The starting design is an antibody Fv modelled against the helical face of a RelE/ParE family toxin from a type II toxin-antitoxin system of Duganella.

Target: MTWHPDALADVARLHQFLSQSSPAAARRGAAAIIKAANKIIRTPHLGTPCAEFREWPAKFGKRAYVLRYFILDNGDVLITRVWHSREQKPI

Starting design: VH: QVQLQESGPGLVKPSETLSLTCAVSGYSISSGFYWGWIRQPPGKGLEWIGSIFNSRITLYNPSLKSRVTISVDTSKNQFSLKLSSVTAADTAVYYCAGTNPSAISRLNWGQGTLVTVSS VL: QSVLTQPPSVSAAPGQKVTISCSGSSSDLEYYPMSWYQQLPGTAPKRLIYDNSKRPSGIPDRFSGSKSGTSATLGITGLQTGDEADYYCGTGELLLDLVFGGGTKLEIK

Predicted complex (target, then binder):
Amino acid sequence: MTWHPDALADVARLHQFLSQSSPAAARRGAAAIIKAANKIIRTPHLGTPCAEFREWPAKFGKRAYVLRYFILDNGDVLITRVWHSREQKPI
Amino acid sequence: QVQLQESGPGLVKPSETLSLTCAVSGYSISSGFYWGWIRQPPGKGLEWIGSIFNSRITLYNPSLKSRVTISVDTSKNQFSLKLSSVTAADTAVYYCAGTNPSAISRLNWGQGTLVTVSS
Amino acid sequence: QSVLTQPPSVSAAPGQKVTISCSGSSSDLEYYPMSWYQQLPGTAPKRLIYDNSKRPSGIPDRFSGSKSGTSATLGITGLQTGDEADYYCGTGELLLDLVFGGGTKLEIK
Repeated sequence: MTWHPDALADVARLHQFLSQSSPAAARRGAAAIIKAANKIIRTPHLGTPCAEFREWPAKFGKRAYVLRYFILDNGDVLITRVWHSREQKPI
Repeated sequence: QVQLQESGPGLVKPSETLSLTCAVSGYSISSGFYWGWIRQPPGKGLEWIGSIFNSRITLYNPSLKSRVTISVDTSKNQFSLKLSSVTAADTAVYYCAGTNPSAISRLNWGQGTLVTVSS
Repeated sequence: QSVLTQPPSVSAAPGQKVTISCSGSSSDLEYYPMSWYQQLPGTAPKRLIYDNSKRPSGIPDRFSGSKSGTSATLGITGLQTGDEADYYCGTGELLLDLVFGGGTKLEIK
């Protein structure tokens, strides 16, 4: 599994947002994203198809983060974007 | 291979600002992702100070957040630490660290520089 | 703040095996991979283990790591006098907020 630099920047931004008011919530949010990434590796085809990519919700309280990823020709997973479900979906 | 080297004054007066620079070689800082600072008081353990991601997104240790600024100078291939209002408790060896996106859990460390806070 | 607890010291004779424990206080750390660092006297920390059990190039296989839940273990076999150092566990998947253990001094007697 590989993280695109854009996805890493997304995760850092999301973590920074929560850490300003609650470092503990920021850690739980990061854990939710990592847990979802590990689930994607196990069953990458279960993510919701969307154009040429797939989307996977990472449950976090009563809301979610969303991971966008591709399944590469060799079967590897490339995670390209991460956002909070209340944010505008990235392009 | 990424190589990191700290530089800056070894002695800082109390209440002043500690300022360090990390020179990055063997890799473009704008192509790398994670650049951070860690310190170690003499005879004590490691403490993460803060990090900058993708040259713009900063995360700071909550215990230091009000006094820390980390920034990047891509034209010099360097990043820096500023720690304001220092006291004797800020005496430590300061390390810079970094990694590329594919090796995030594998930090590369500088050699460290001792900064002493004393009158 | 999450705490990683290590024993302050361990000791063993040359040629023996030692394990160093690292226990996390927060359940969120279950999902964070553990790293281990060796710090020889007067030097910067050197990475030994990443992603719980993987070794960087150049690290001999007598160093091993494992993690179960929020607890991790560094194993060192065939101890050499040059292994006398401080050993730190650390966590921070994606390097978001690094947490280090207090360190364990390994004495070779």

Numbering is sequential along each chain. VH lies along the target helix bearing Leu8, Ala12 and Gln16. VL CDR-L1 meets the helical stretch from target Arg27 to Lys35, while CDR-L3 reaches target Val11 and His15. Every structure and outcome here is computed, and none has been measured.

The first variant, VH L59N with VL Y32I, is predicted to bind more tightly and becomes the baseline. In CDR-H2, Leu59 only rests against target His15 and Gln16. Asn59 keeps that packing and adds hydrogen bonds to His15 and the backbone of Ala12 and Gln16, a plausible source of the gain. VL Ile32 retains contact with target Ala31 but loses the tyrosine's other contacts.

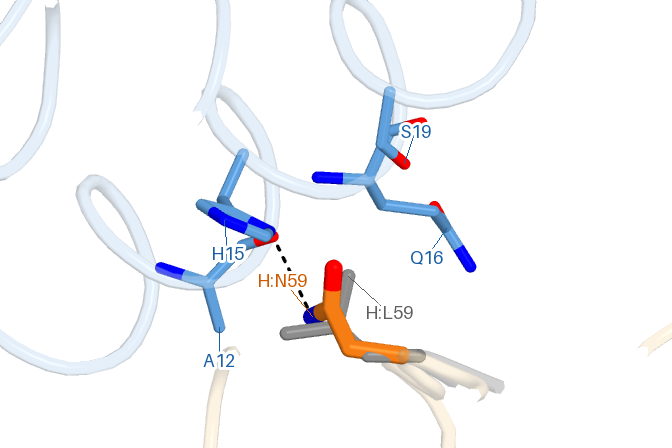
VH L59N beside target Ala12, His15, Gln16 and Ser19, with the old side chain gray, the new orange and the target blue. The close-ups each come from a single predicted structure, whose polar contacts are dashed; some don't hold up in repeat predictions, and the text doesn't count them.

VH P101L with VL N52S is predicted to bind much more weakly. In the baseline, CDR-H3 Pro101 touches target Trp3 and Leu8, while VL Asn52 has no consistent partner. The variant cannot be placed reliably, so contacts cannot show which substitution is responsible.

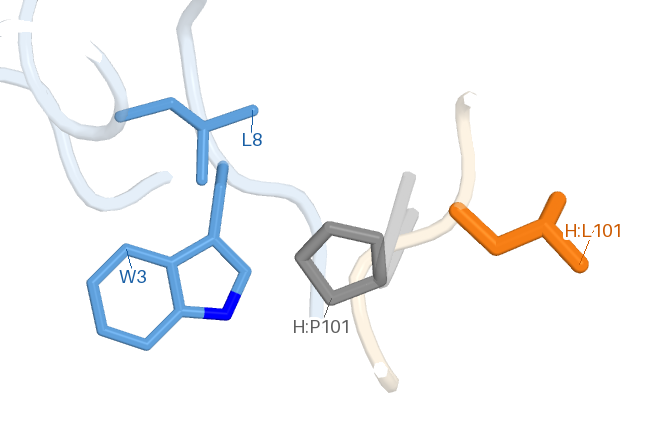
VH P101L overlaid on the baseline pose near target Trp3 and Leu8.

Pairing VH P101V with VL L96E also gives much weaker predicted binding, again without a dependable pose. Leu96 in CDR-L3 covers target Val11, Ala12 and His15. A carboxylate may be costly to bury on this largely nonpolar patch, though the valine could contribute too.

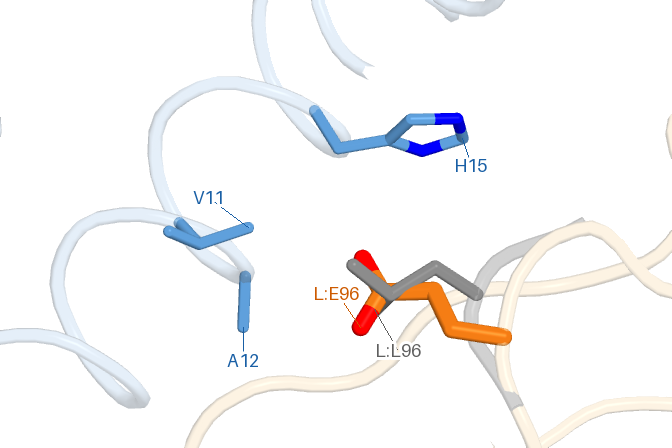
VL L96E overlaid on the baseline pose near target Val11, Ala12 and His15.

VL Y31F with VL L96Q is predicted to bind far more weakly, and its placement is uncertain. Phe31 lacks the hydroxyl with which Tyr31 bonds to target Lys35, while Gln96 replaces leucine with an amide. The recurring loss with a polar residue at 96 suggests that this site prefers hydrocarbon.

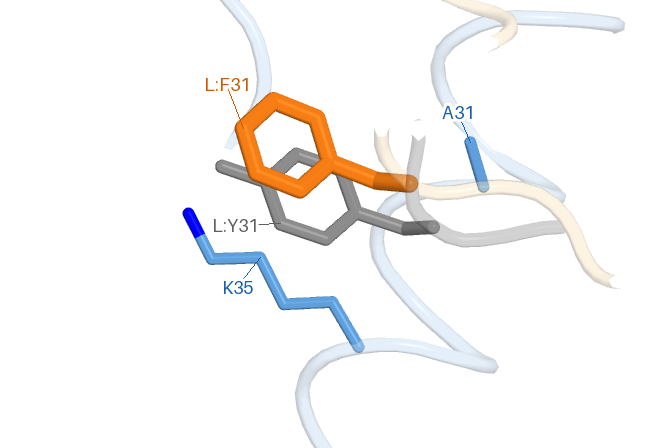
VL Y31F overlaid on the baseline pose near target Ala31 and Lys35.

With VH I57D and VL I32F, predicted binding is much weaker and no clear pose emerges. Ile57 in CDR-H2 spans target Ala9, Ala12, Arg13 and Gln16, and a short, charged aspartate probably covers them poorly. The effect of a ring replacing VL Ile32, beside target Ala31, is unresolved.

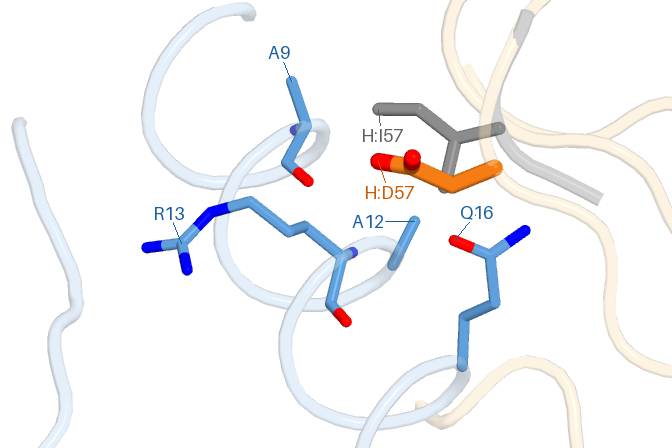
VH I57D overlaid on the baseline pose near target Ala9, Ala12, Arg13 and Gln16.

The variant carrying VL P33V and VL D97Y is predicted to bind much more weakly. Asp97 forms a salt bridge with target Arg27, whereas Tyr97 merely leans on it. Pro33 sits against target Ile34, but Val33 only grazes Asn38. Losing either the charge pair or the proline's fit could account for the drop.

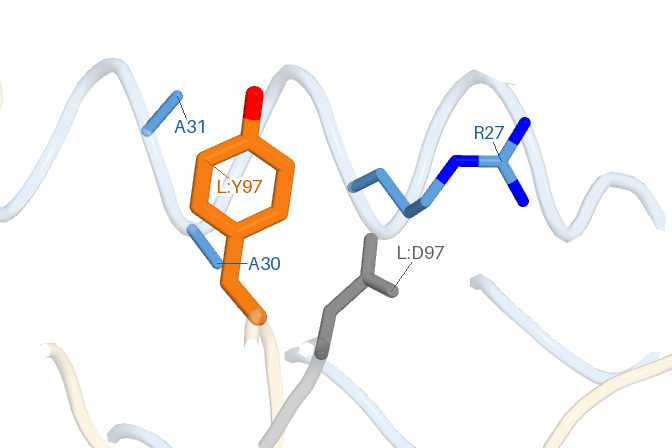
VL D97Y near target Arg27, Ala30 and Ala31, with the baseline overlaid on the new pose.

VH F53Y with VH S102N is predicted to bind more tightly, and both substitutions are kept. Tyr53 preserves the ring's packing on target Leu8 and Ala9 and adds a hydrogen bond to the Pro5 backbone. Asn102 keeps serine's contact with target Thr2 and bond to the Trp3 backbone, and now packs against Trp3 too. Each adds an interaction without surrendering one, so either may help.

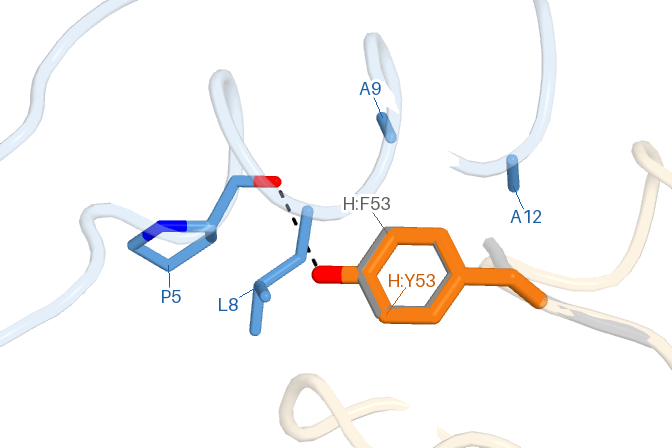
VH F53Y beside target Pro5, Leu8, Ala9 and Ala12.

Combining VH I57T and VL L94Y weakens predicted binding. The smaller Thr57 still meets target Ala12 and Gln16 but lets go of Ala9 and Arg13, and nearby VH Asn59 loses its bond to Ala12. Tyr94 reaches target Ile34, where leucine only brushed Val11, but this apparently does not compensate.

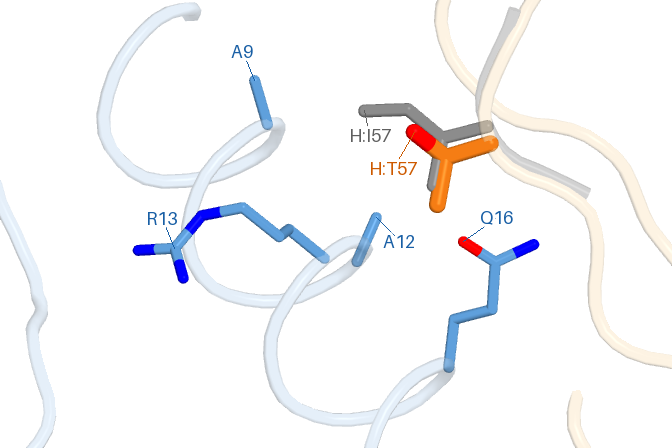
VH I57T beside target Ala9, Ala12, Arg13 and Gln16.

VH P101E with VL P33I is predicted to bind far more weakly. Ile33 maintains proline's contact with target Ile34. Glu101, however, gives up packing on target Leu8 and only skims the area, while VH Asn102 loses its hold on Thr2 and Trp3. A charge beside this hydrophobic patch may unsettle CDR-H3.

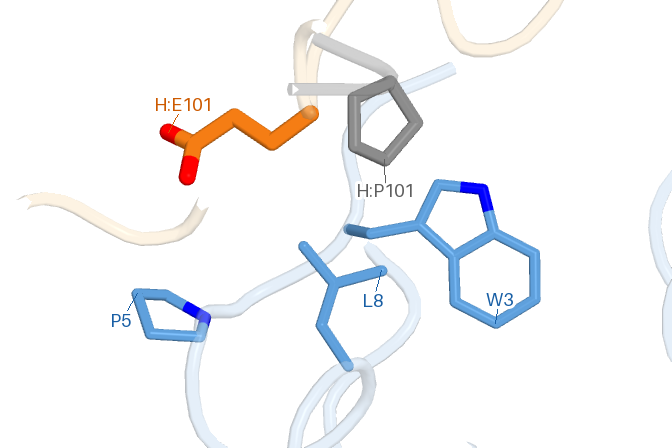
VH P101E beside target Trp3, Pro5 and Leu8.

The variant with VH Y34S and VH N59V is predicted to bind more weakly. Tyr34 in CDR-H1 touches target Leu8 and Ala12 and bonds to the Leu8 backbone, while the short serine makes no lasting contact. Val59 retains packing on target Gln16 but none of asparagine's hydrogen bonds. VH Tyr53 also loses its bond to target Pro5, so the cost is probably spread along the helix.

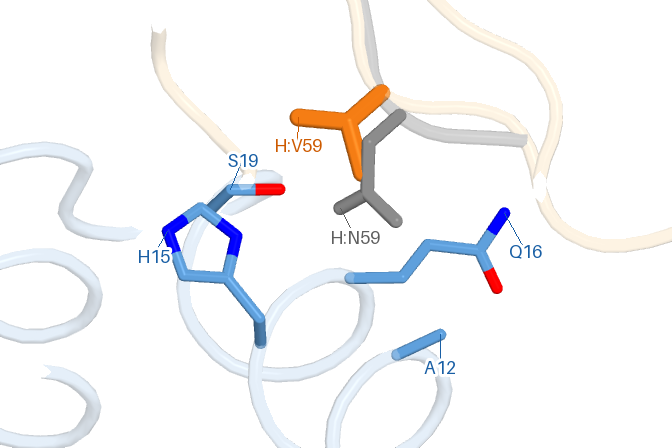
VH N59V beside target Ala12, His15, Gln16 and Ser19.

VH I57D with VL D28K is predicted to bind much more weakly and has no trustworthy pose. Aspartate again replaces the isoleucine lying along the target helix. Lys28 also puts a positive charge where Asp28 meets target Arg28, so repulsion may add to the loss.

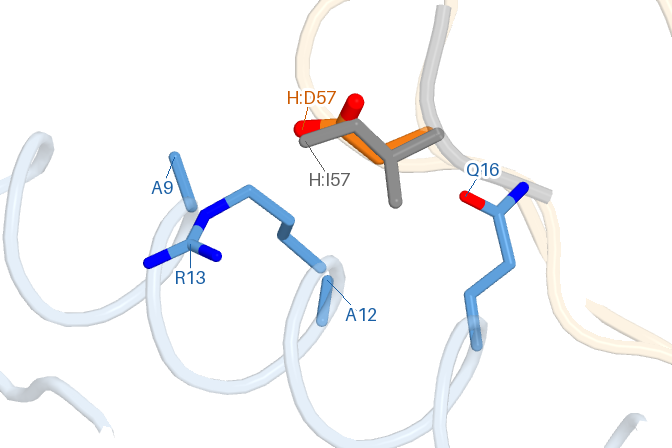
VH I57D overlaid on the baseline pose near target Ala9, Ala12, Arg13 and Gln16.

VH P101L with VL Y31D is predicted to bind more tightly and becomes the baseline. Leu101 extends proline's contact with target Leu8 to Trp3 and Ile34, a good chemical match. Asp31 gives up the bond to target Lys35 and scarcely meets Ala31, while VL Ile32 shifts to Arg27 and Arg28. P101L fared badly earlier, with another partner and baseline, so its value appears to depend on context.

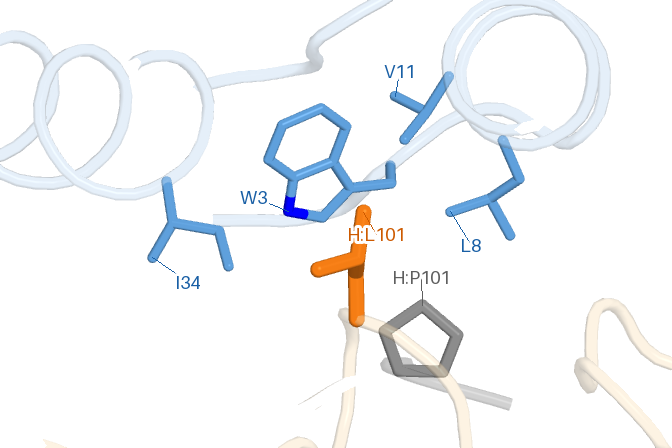
VH P101L beside target Trp3, Leu8, Val11 and Ile34.

With VH I57P and VL L96S, the Fv is predicted to bind more weakly. Pro57 makes a backbone hydrogen bond to target Gln16 but loses isoleucine's packing. Ser96 abandons target Val11 and Ala12 and hardly reaches His15. VH Tyr34 and Tyr53 lose their bonds to the target backbone too, suggesting that the larger side chains help seat the helix.

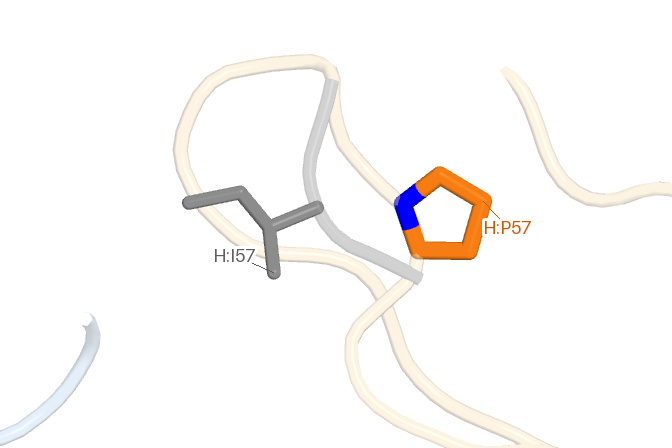
VH I57P with the baseline overlaid on the new pose and no target residue close enough to draw.

VH A103P with VL L98I is predicted to bind more tightly, and both are carried forward. Neither position touches the target consistently before or after, and VH Leu101 loses contact with target Ile34, so the contacts do not explain the gain. Proline might stiffen CDR-H3 in a useful shape.

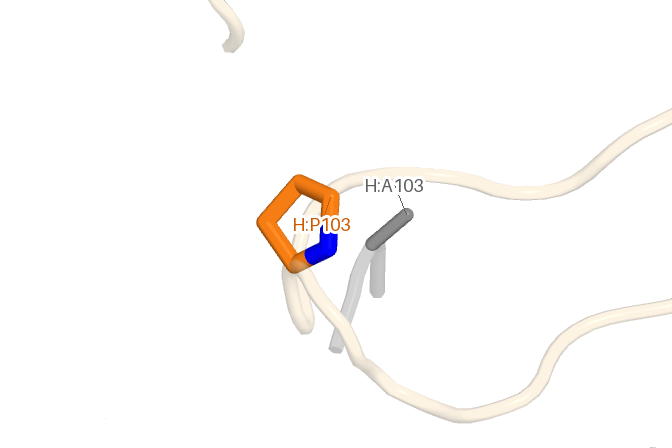
VH A103P, with no target residue close enough to draw.

VH N102L with VL E93I is predicted to bind more weakly. Leu102 keeps a backbone bond to target Trp3 but leaves Thr2 for Leu8 and Ile34, while VH Leu101 loses Trp3 and Leu8. The leucines may be competing for one patch. Ile93 settles on target Ala30, whereas glutamate only brushed Ile34, without a net benefit.

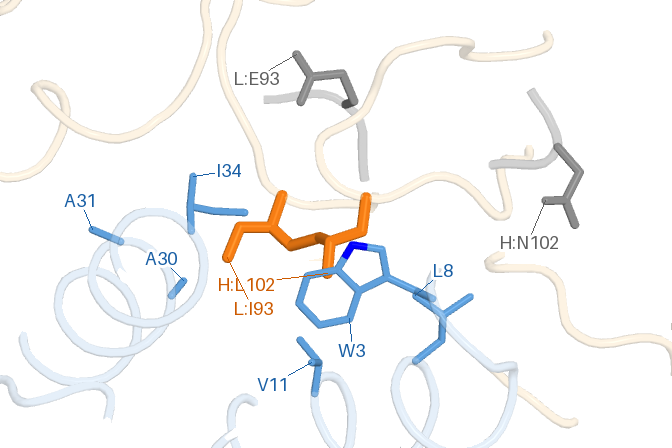
VH N102L and VL E93I near target Trp3, Leu8, Ala30 and Ile34, with the baseline overlaid on the new pose.

The best design carries VH F53Y, L59N, P101L, S102N and A103P with VL Y31D, Y32I and L98I. It has a confidently modelled interface and is predicted to bind much more tightly than the start.

Final design: VH: QVQLQESGPGLVKPSETLSLTCAVSGYSISSGFYWGWIRQPPGKGLEWIGSIYNSRITNYNPSLKSRVTISVDTSKNQFSLKLSSVTAADTAVYYCAGTNLNPISRLNWGQGTLVTVSS VL: QSVLTQPPSVSAAPGQKVTISCSGSSSDLEDIPMSWYQQLPGTAPKRLIYDNSKRPSGIPDRFSGSKSGTSATLGITGLQTGDEADYYCGTGELLLDIVFGGGTKLEIK

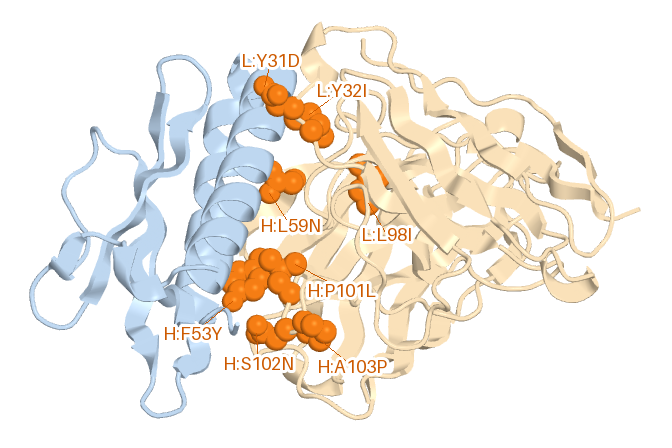
The final complex, with the target pale blue, the binder pale orange and substituted side chains as orange spheres.

For this target, the predictions favor hydrophobic packing bordered by hydrogen bonds, though paired substitutions leave individual contributions uncertain. VH Ile57 and VL Leu96 supply aliphatic cover for the helix around target Ala12, and VH Leu101, in this setting, covers Trp3 and Leu8. Tyrosines at VH 34 and 53 and asparagines at VH 59 and 102 both pack and bond to the target backbone. VL Asp97 offers a negative charge to target Arg27, with VL Ile32 and Pro33 resting on the same helix.

The predictions disfavor smaller, polar or charged replacements at VH 57 and VL 96, a carboxylate at VH 101, and hydrocarbon in place of the two asparagines. They also argue for keeping VL Pro33 and the acidic VL residues near the target's arginines.